# Reshaping a helical minibinder against RsfS

The starting design is a 63-residue minibinder that lays its first and third helices against ribosomal silencing factor RsfS from Shigella flexneri. Helix 3 crosses the target's strands and neighbouring loops, while helix 1 runs from the target's C-terminal region to a serine-containing loop.

Target sequence: MQGKALQDFVIDKIDDLKGQDIIALDVQGKSSITDCMIICTGTSSRHVMSIADHVVQESRAAGLLPLGVEGENSADWIVVDLGDVIVHVMQEESRRLYELEKLWS

Starting design: QSEIFQEIAEEIIEVVEESNSEDTAKYKLEEVKSDFFSDDEHIRKFLRIMLPLALIRFRRRNQ

This is the structural model for those sequences.
């Protein structure tokens, strides 16, 4: 599972747990680092952890092992690297602070 | 404040794009960590998350 299909899969799994303000940034041709970044908001540390864990577990069940997971300890910002897609699950304060979407504009 | 995160990201992207080997990339990412070391908890968090991600991205780019 890759490209657009992976993007749609991830968005669906975030939606399953009511992740908020989901954006998908197509950065093909603008970054040598990734093809797609998905950012969403969780309403609490527990919600952020639940969304990220759901993405990880469902990816594994679909046969795609994450390349990396970072930020689980504090759960205000968790990153799941799925290869073609990098997923950022963030609390609103962290999302506004880091402004990750500006890194690729 | 957001300028510092963008500056760190630009340095990291440069390491990923310009390094010829994983050993060079690791060395340069350690330099980024040292150059931007801060008492600011948000900067430390940004580095803690972004530096490991950068190495994974380097490996993928150079497959």
């Amino acid at each position: 599972m890759q490209g657009k299909a992976l993007q749609d899969f991830v968005i669906d799994k975030i939606d399953d747990l009511k992740g908020q303000d989901i954006i998908a940034l197509d950065v093909q041709g603008k970054s040598s680092i990734t093809d797609c970044m998905i950012i969403c908001t969780g309403t609490s540390s527990r919600h952020v952890m639940s969304i990220a864990d759901h993405v990880v577990q469902e990816s594994r069940a679909a046969g795609l092992l994450p390349l990396g997971v970072e930020g689980e300890n504090s759960a205000d910002w968790i990153v799941v690297d799925l290869g073609d897609v990098i997923v950022h699950v963030m609390q609103e304060e962290s999302r506004r602070l880091y402004e990750l979407e500006k890194l690729w504009s | 404040q957001s300028e510092i995160f963008q500056e760190i990201a630009e340095e990291i992207i440069e390491v990923v794009e310009e390094s010829n080997s994983e050993d060079t990339a690791k060395y340069k990412l350690e330099e980024v960590k040292s150059d931007f070391f801060s008492d600011d908890e948000h900067i430390r968090k940004f580095l803690r998350i972004m530096l490991p991600l950068a190495l994974i991205r380097f490996r993928r780019r150079n497959q």

All structures here are predicted, and every effect on binding comes from a calculation rather than an experiment. Each design is made from and compared with the working design, the best so far. Residues belong to the binder unless labelled as the target's.

## Phe46 to Pro, Ala54 to Gly

With Phe46 to Pro and Ala54 to Gly, the modelled interface deteriorates sharply. Phe46 had rested against target Trp77, Tyr98 and Leu103, while Ala54 had no lasting contact. No reliable pose emerges. Losing the aromatic ring may matter, and both new residues could loosen helix 3.

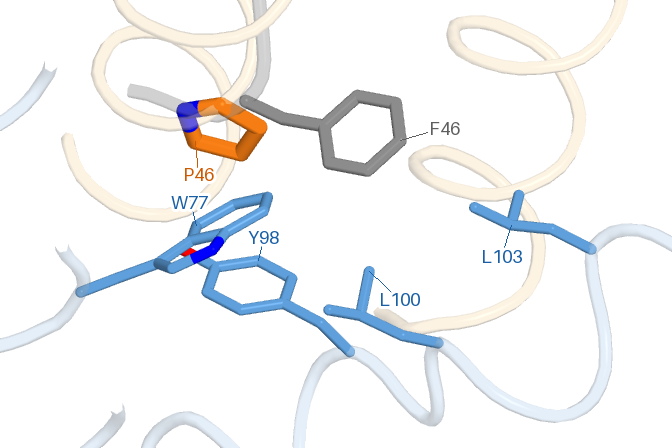
Phe46 to Pro beside target Trp77, Tyr98 and Leu103, with the old side chain gray, the new one orange and target residues blue. These views use one predicted model apiece and draw its polar contacts as dashes; the discussion ignores those that don't recur across predictions.

## Gln1 to Leu, Arg57 to Trp, Arg61 to Asn

Changing Gln1 to Leu, Arg57 to Trp and Arg61 to Asn makes the modelled interface deteriorate greatly. Positions 1 and 61 keep their contacts. On helix 3, Trp57 trades arginine's salt bridge to target Asp81 for a hydrogen bond and loses the bonds to the backbone of target Ile33 and Gly83. A bulky ring may suit this polar spot poorly.

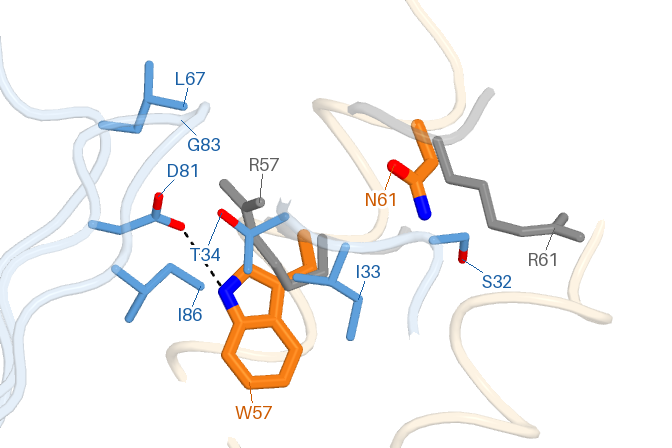
Arg57 to Trp and Arg61 to Asn near target Ser32, Ile33 and Asp81.

## Phe5 to Tyr, Arg57 to Asn

Phe5 to Tyr with Arg57 to Asn leaves the modelled interface about the same. Either ring at position 5 lies against target Leu97 and Tyr98. Asn57 touches only target Ile33, but Lys45 gains hydrogen bonds to the backbone of target Ser74 and Trp77, possibly compensating.

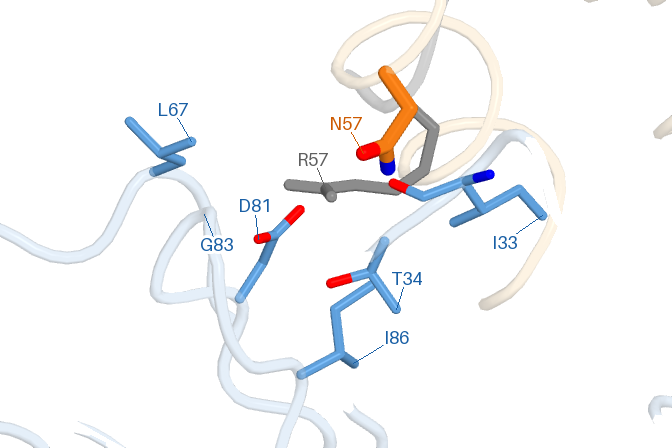
Arg57 to Asn among target Ile33, Asp81 and Gly83.

## Gln1 to Ser, Gln6 to Ile, Pro52 to Lys

After Gln1 to Ser, Gln6 to Ile and Pro52 to Lys, the modelled interface deteriorates. Ser1 lets go of target Leu97, yet Ile6 adds contact with target Lys102 and Lys52 forms a salt bridge with target Glu70. The contacts do not readily explain the decline.

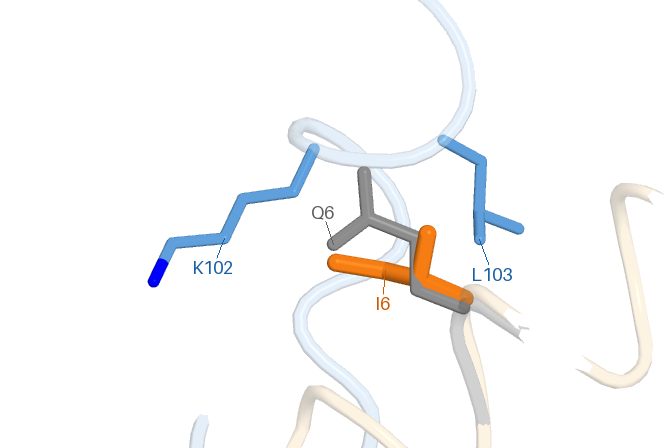
Gln6 to Ile beside target Lys102 and Leu103.

## Gln1 to Tyr, His42 to Val

Pairing Gln1 to Tyr with His42 to Val causes the modelled interface to deteriorate. Both positions still touch target Leu97, and Val42 keeps the backbone hydrogen bond to target Tyr98. The cost may be indirect: Ser2, Phe5 and Gln6 lose interactions with target Glu99, Leu97 and Leu103, respectively.

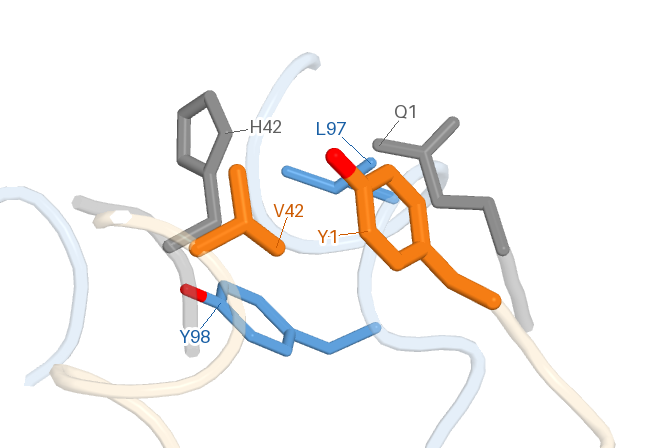
His42 to Val and Gln1 to Tyr beside target Leu97 and Tyr98.

## His42 to Ile, Phe46 to Glu, Ile56 to Leu

This design combines His42 to Ile, Phe46 to Glu and Ile56 to Leu, and the modelled interface deteriorates severely. His42 had touched target Leu97 and Tyr98, and Ile56 target Leu67, but the new placement is uncertain. One plausible problem is putting a charge where Phe46 met aromatic and aliphatic side chains.

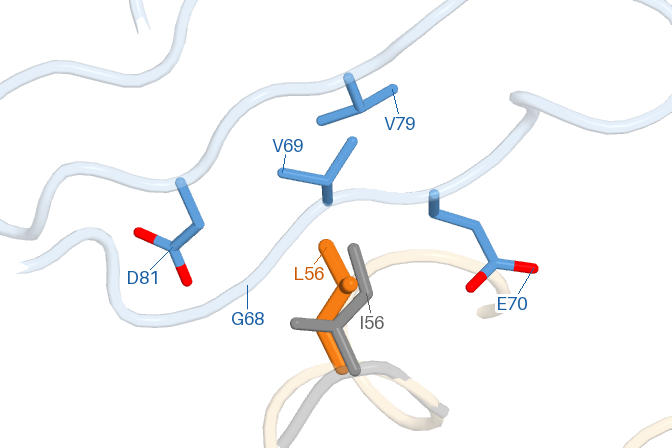
Ile56 to Leu near target Glu70, Val79 and Asp81, with the old binder superimposed on the new pose.

## Ala9 to Arg, Ile49 to Leu, Met50 to Leu

With Ala9 to Arg, Ile49 to Leu and Met50 to Leu, the modelled interface deteriorates markedly. Ala9 had met target Leu103, while Ile49 and Met50 leaned on target Trp77. Added charge or altered side-chain shapes could disrupt this nonpolar fit, though the pose is too uncertain to tell.

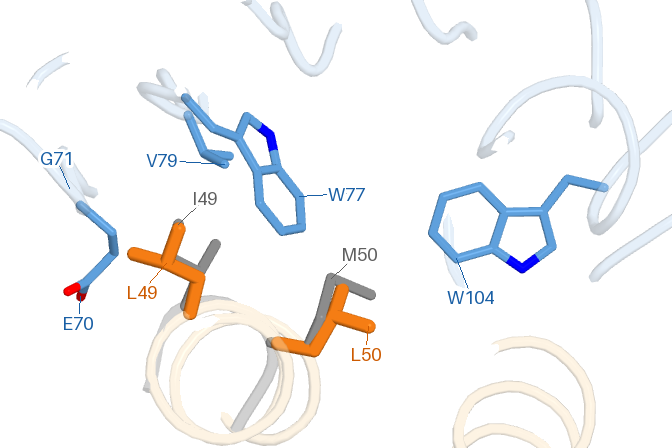
Ile49 to Leu and Met50 to Leu near target Trp77, Val79 and Trp104.

## Pro52 to Ala, Arg57 to Asn, Arg60 to Tyr

Pro52 to Ala, Arg57 to Asn and Arg60 to Tyr leave the modelled interface essentially unchanged. Ala52 still touches target Glu70. Salt bridges to target Asp81 and Asp84 disappear, perhaps offset by Asn57 hydrogen bonding to target Asp81 and Tyr60 reaching target Leu67. The starting sequence remains the working design.

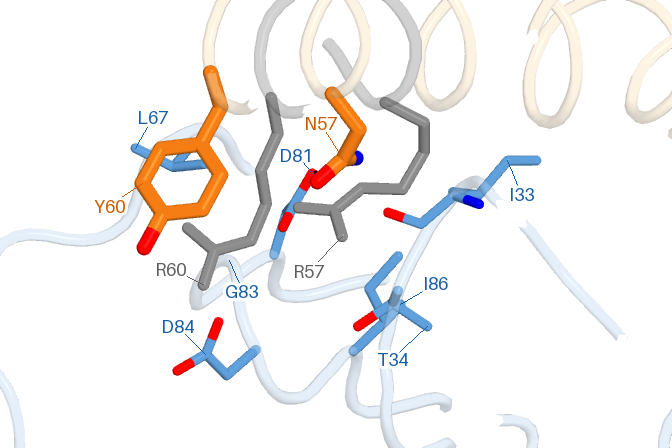
Arg57 to Asn and Arg60 to Tyr near target Leu67, Asp81 and Asp84.

## Asp23 to Glu, Pro52 to Lys, Arg57 to Asn

After Asp23 to Glu, Pro52 to Lys and Arg57 to Asn, the modelled interface improves, and all three enter the working design. Position 23, on helix 2, has no persistent target contact either way. Lys52 pairs its charge with target Glu70, which proline could only touch, and Asn57 hydrogen bonds to the backbone of target Ser32 and Ile33. Both interface substitutions appeared earlier without a gain, so context seems to matter.

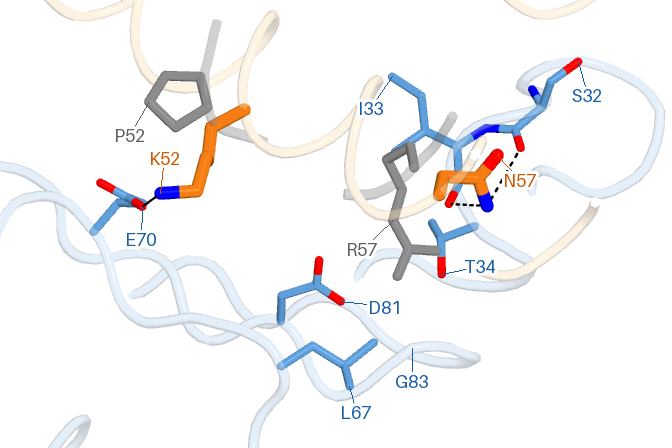
Arg57 to Asn and Pro52 to Lys with target Ser32, Ile33 and Glu70.

## Ile13 to Glu, Phe46 to Pro, Ile56 to Arg

Under Ile13 to Glu, Phe46 to Pro and Ile56 to Arg, the modelled interface holds roughly steady, so none is kept. Where the isoleucines offered only packing, Glu13 hydrogen bonds to target Ser31, Ser32 and Trp104, and Arg56 forms salt bridges with target Glu70 and Asp81. Pro46 retains target Trp77 and Tyr98 but loses target Leu100 and Leu103. The polar gains may balance a cost from proline.

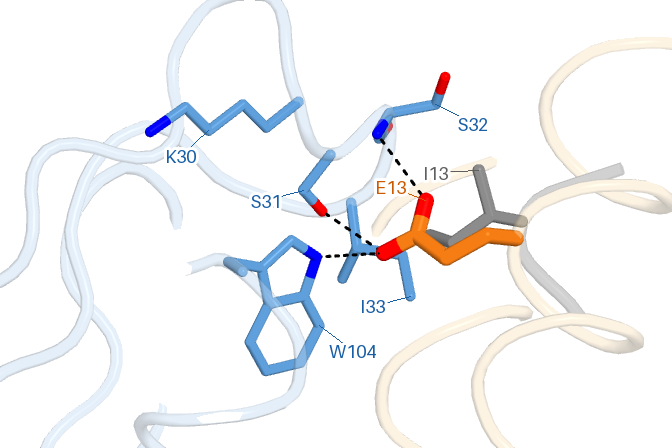
Ile13 to Glu beside target Ser31, Ser32, Ile33 and Trp104.

## Ser2 to Asn, Ala9 to Trp, Arg48 to Tyr

This design combines Ser2 to Asn, Ala9 to Trp and Arg48 to Tyr, and the modelled interface improves. Ala9, on helix 1, had touched target Leu103 and Trp104. The much larger Trp9 also reaches target Ile33, plausibly filling nonpolar space between them. Asn2 preserves the hydrogen bond to target Glu99, and Tyr48 only grazes target Glu70. All three are carried forward, their individual shares unresolved.

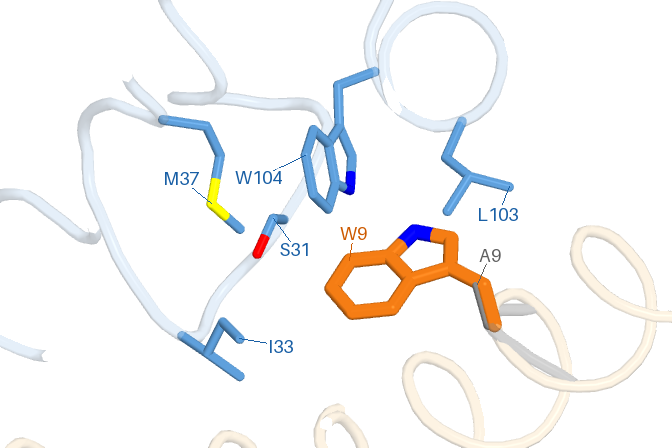
Ala9 to Trp among target Ile33, Met37, Leu103 and Trp104.

## Trp9 to Glu, Lys45 to Glu, Arg60 to Gln

Changing Trp9 to Glu, Lys45 to Glu and Arg60 to Gln makes the modelled interface deteriorate steeply. No dependable pose remains. The substitutions remove the large ring and the positive charges that paired Lys45 with target Asp76 and Arg60 with target Asp84. This acidic surface may also repel Glu45.

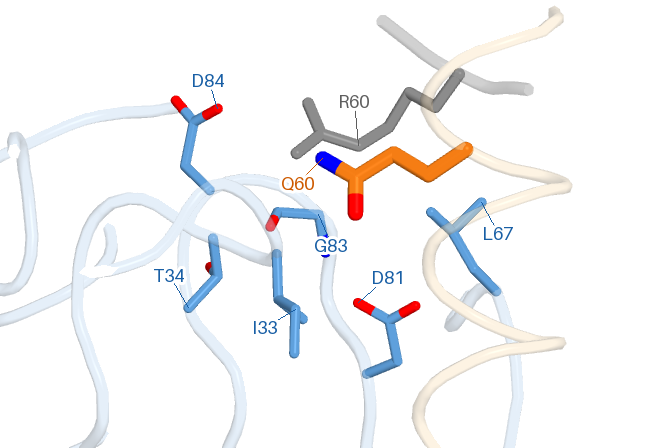
Arg60 to Gln near target Asp81, Gly83 and Asp84.

## Trp9 to Ala, Tyr48 to Glu, Ala54 to Gly

With Trp9 to Ala, Tyr48 to Glu and Ala54 to Gly, the modelled interface deteriorates substantially. The binder shifts, Ala9 and Gly54 make no consistent contact, and Glu48 merely brushes target Asn73. Lys45 also loses its hold on target Trp77. Both the missing ring and a more flexible helix 3 could contribute.

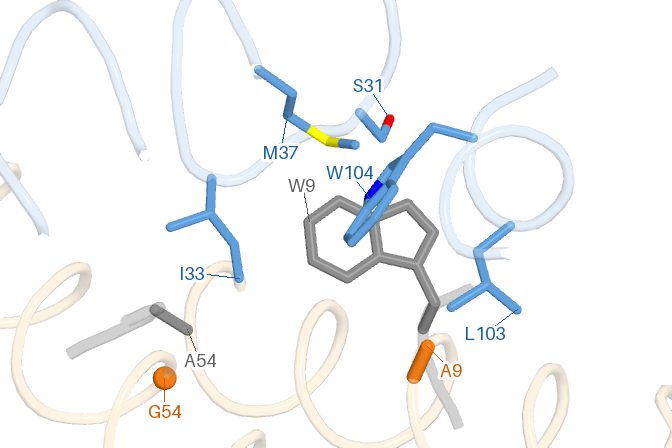
Trp9 to Ala and Ala54 to Gly near target Ile33, Leu103 and Trp104.

## Trp9 to Ala, Tyr27 to Arg

Pairing Trp9 to Ala with Tyr27 to Arg causes the modelled interface to deteriorate sharply. Ala9 reaches target Leu103 but gives up target Ile33 and Trp104. Position 27, on helix 2, has no stable contact before or after, making the lost tryptophan the likelier cause.

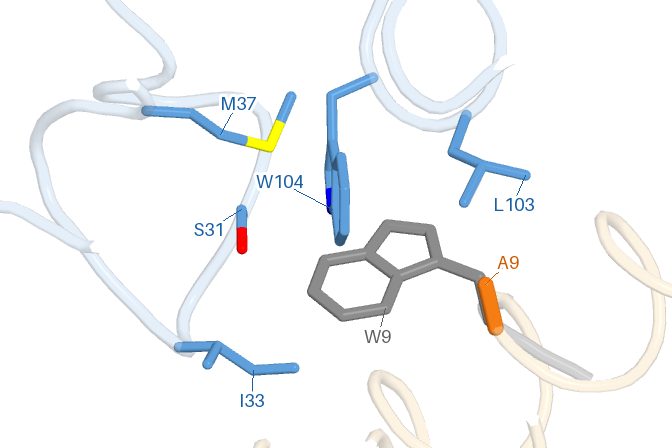
Trp9 to Ala among target Ile33, Met37, Leu103 and Trp104.

## Ile13 to Glu, Ile56 to Arg

After Ile13 to Glu and Ile56 to Arg, the modelled interface improves, and both join the working design. Ile13 had only skimmed the target, whereas Glu13 accepts hydrogen bonds from target Ser31, Trp104 and the Ser32 backbone. Arg56 stays against target Leu67 and adds salt bridges to target Glu70 and Asp81, although Lys52 loses its own bridge. The same pair brought no gain alongside Pro46, suggesting that proline masked the benefit, though the working design also differed.

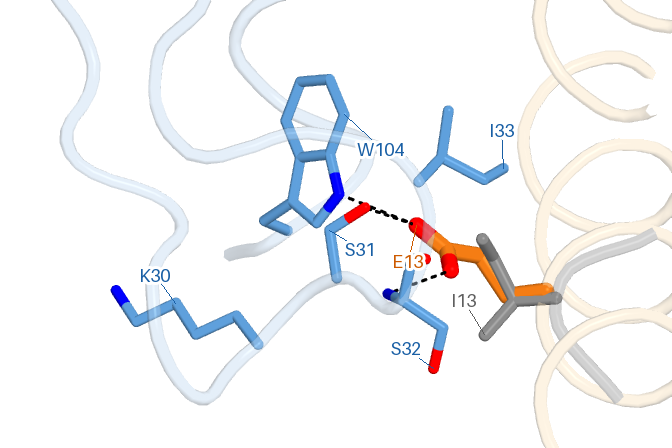
Ile13 to Glu with target Ser31, Ser32, Ile33 and Trp104.

## What RsfS wants from a binder

That last design is the best overall, with a confidently predicted interface far better than the starting one. It carries Ser2 to Asn, Ala9 to Trp, Ile13 to Glu, Asp23 to Glu, Arg48 to Tyr, Pro52 to Lys, Ile56 to Arg and Arg57 to Asn.

Final design: QNEIFQEIWEEIEEVVEESNSEETAKYKLEEVKSDFFSDDEHIRKFLYIMLKLALRNFRRRNQ

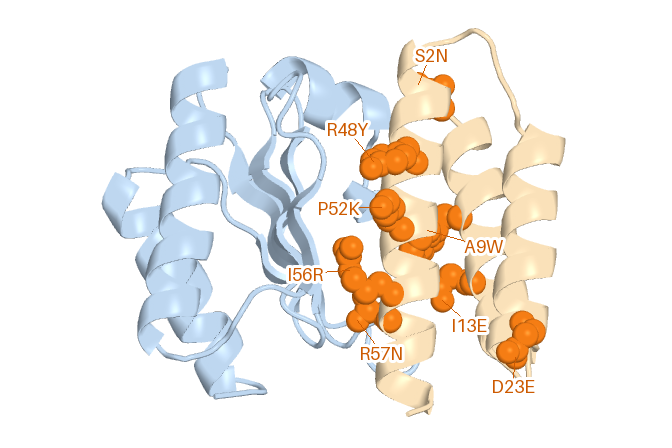
The final complex, with the target pale blue, the binder pale orange and side chains that differ from the start as orange spheres.

Because substitutions always came in groups, preferences at single positions are inferences. The predictions favor a nonpolar centre: Trp9 against target Ile33, Met37, Leu103 and Trp104, Phe46 against target Trp77 and Tyr98, and an aromatic ring at position 5 beside target Leu97. Ile49, Met50 and Leu53 extend this packing across the target's strands.

Around that centre, they favor matched polar groups. Glu13 accepts hydrogen bonds at the target's serine loop, while Lys45, Arg56 and Arg60 offer positive charge to target Asp76, Glu70, Asp81 and Asp84. A small amide suffices at position 57.

The modelled results argue against shrinking Trp9, putting charge at positions 9 or 46, reversing the charge of Lys45, or placing tryptophan at position 57. Introducing proline or glycine into helix 3 never accompanied a predicted improvement.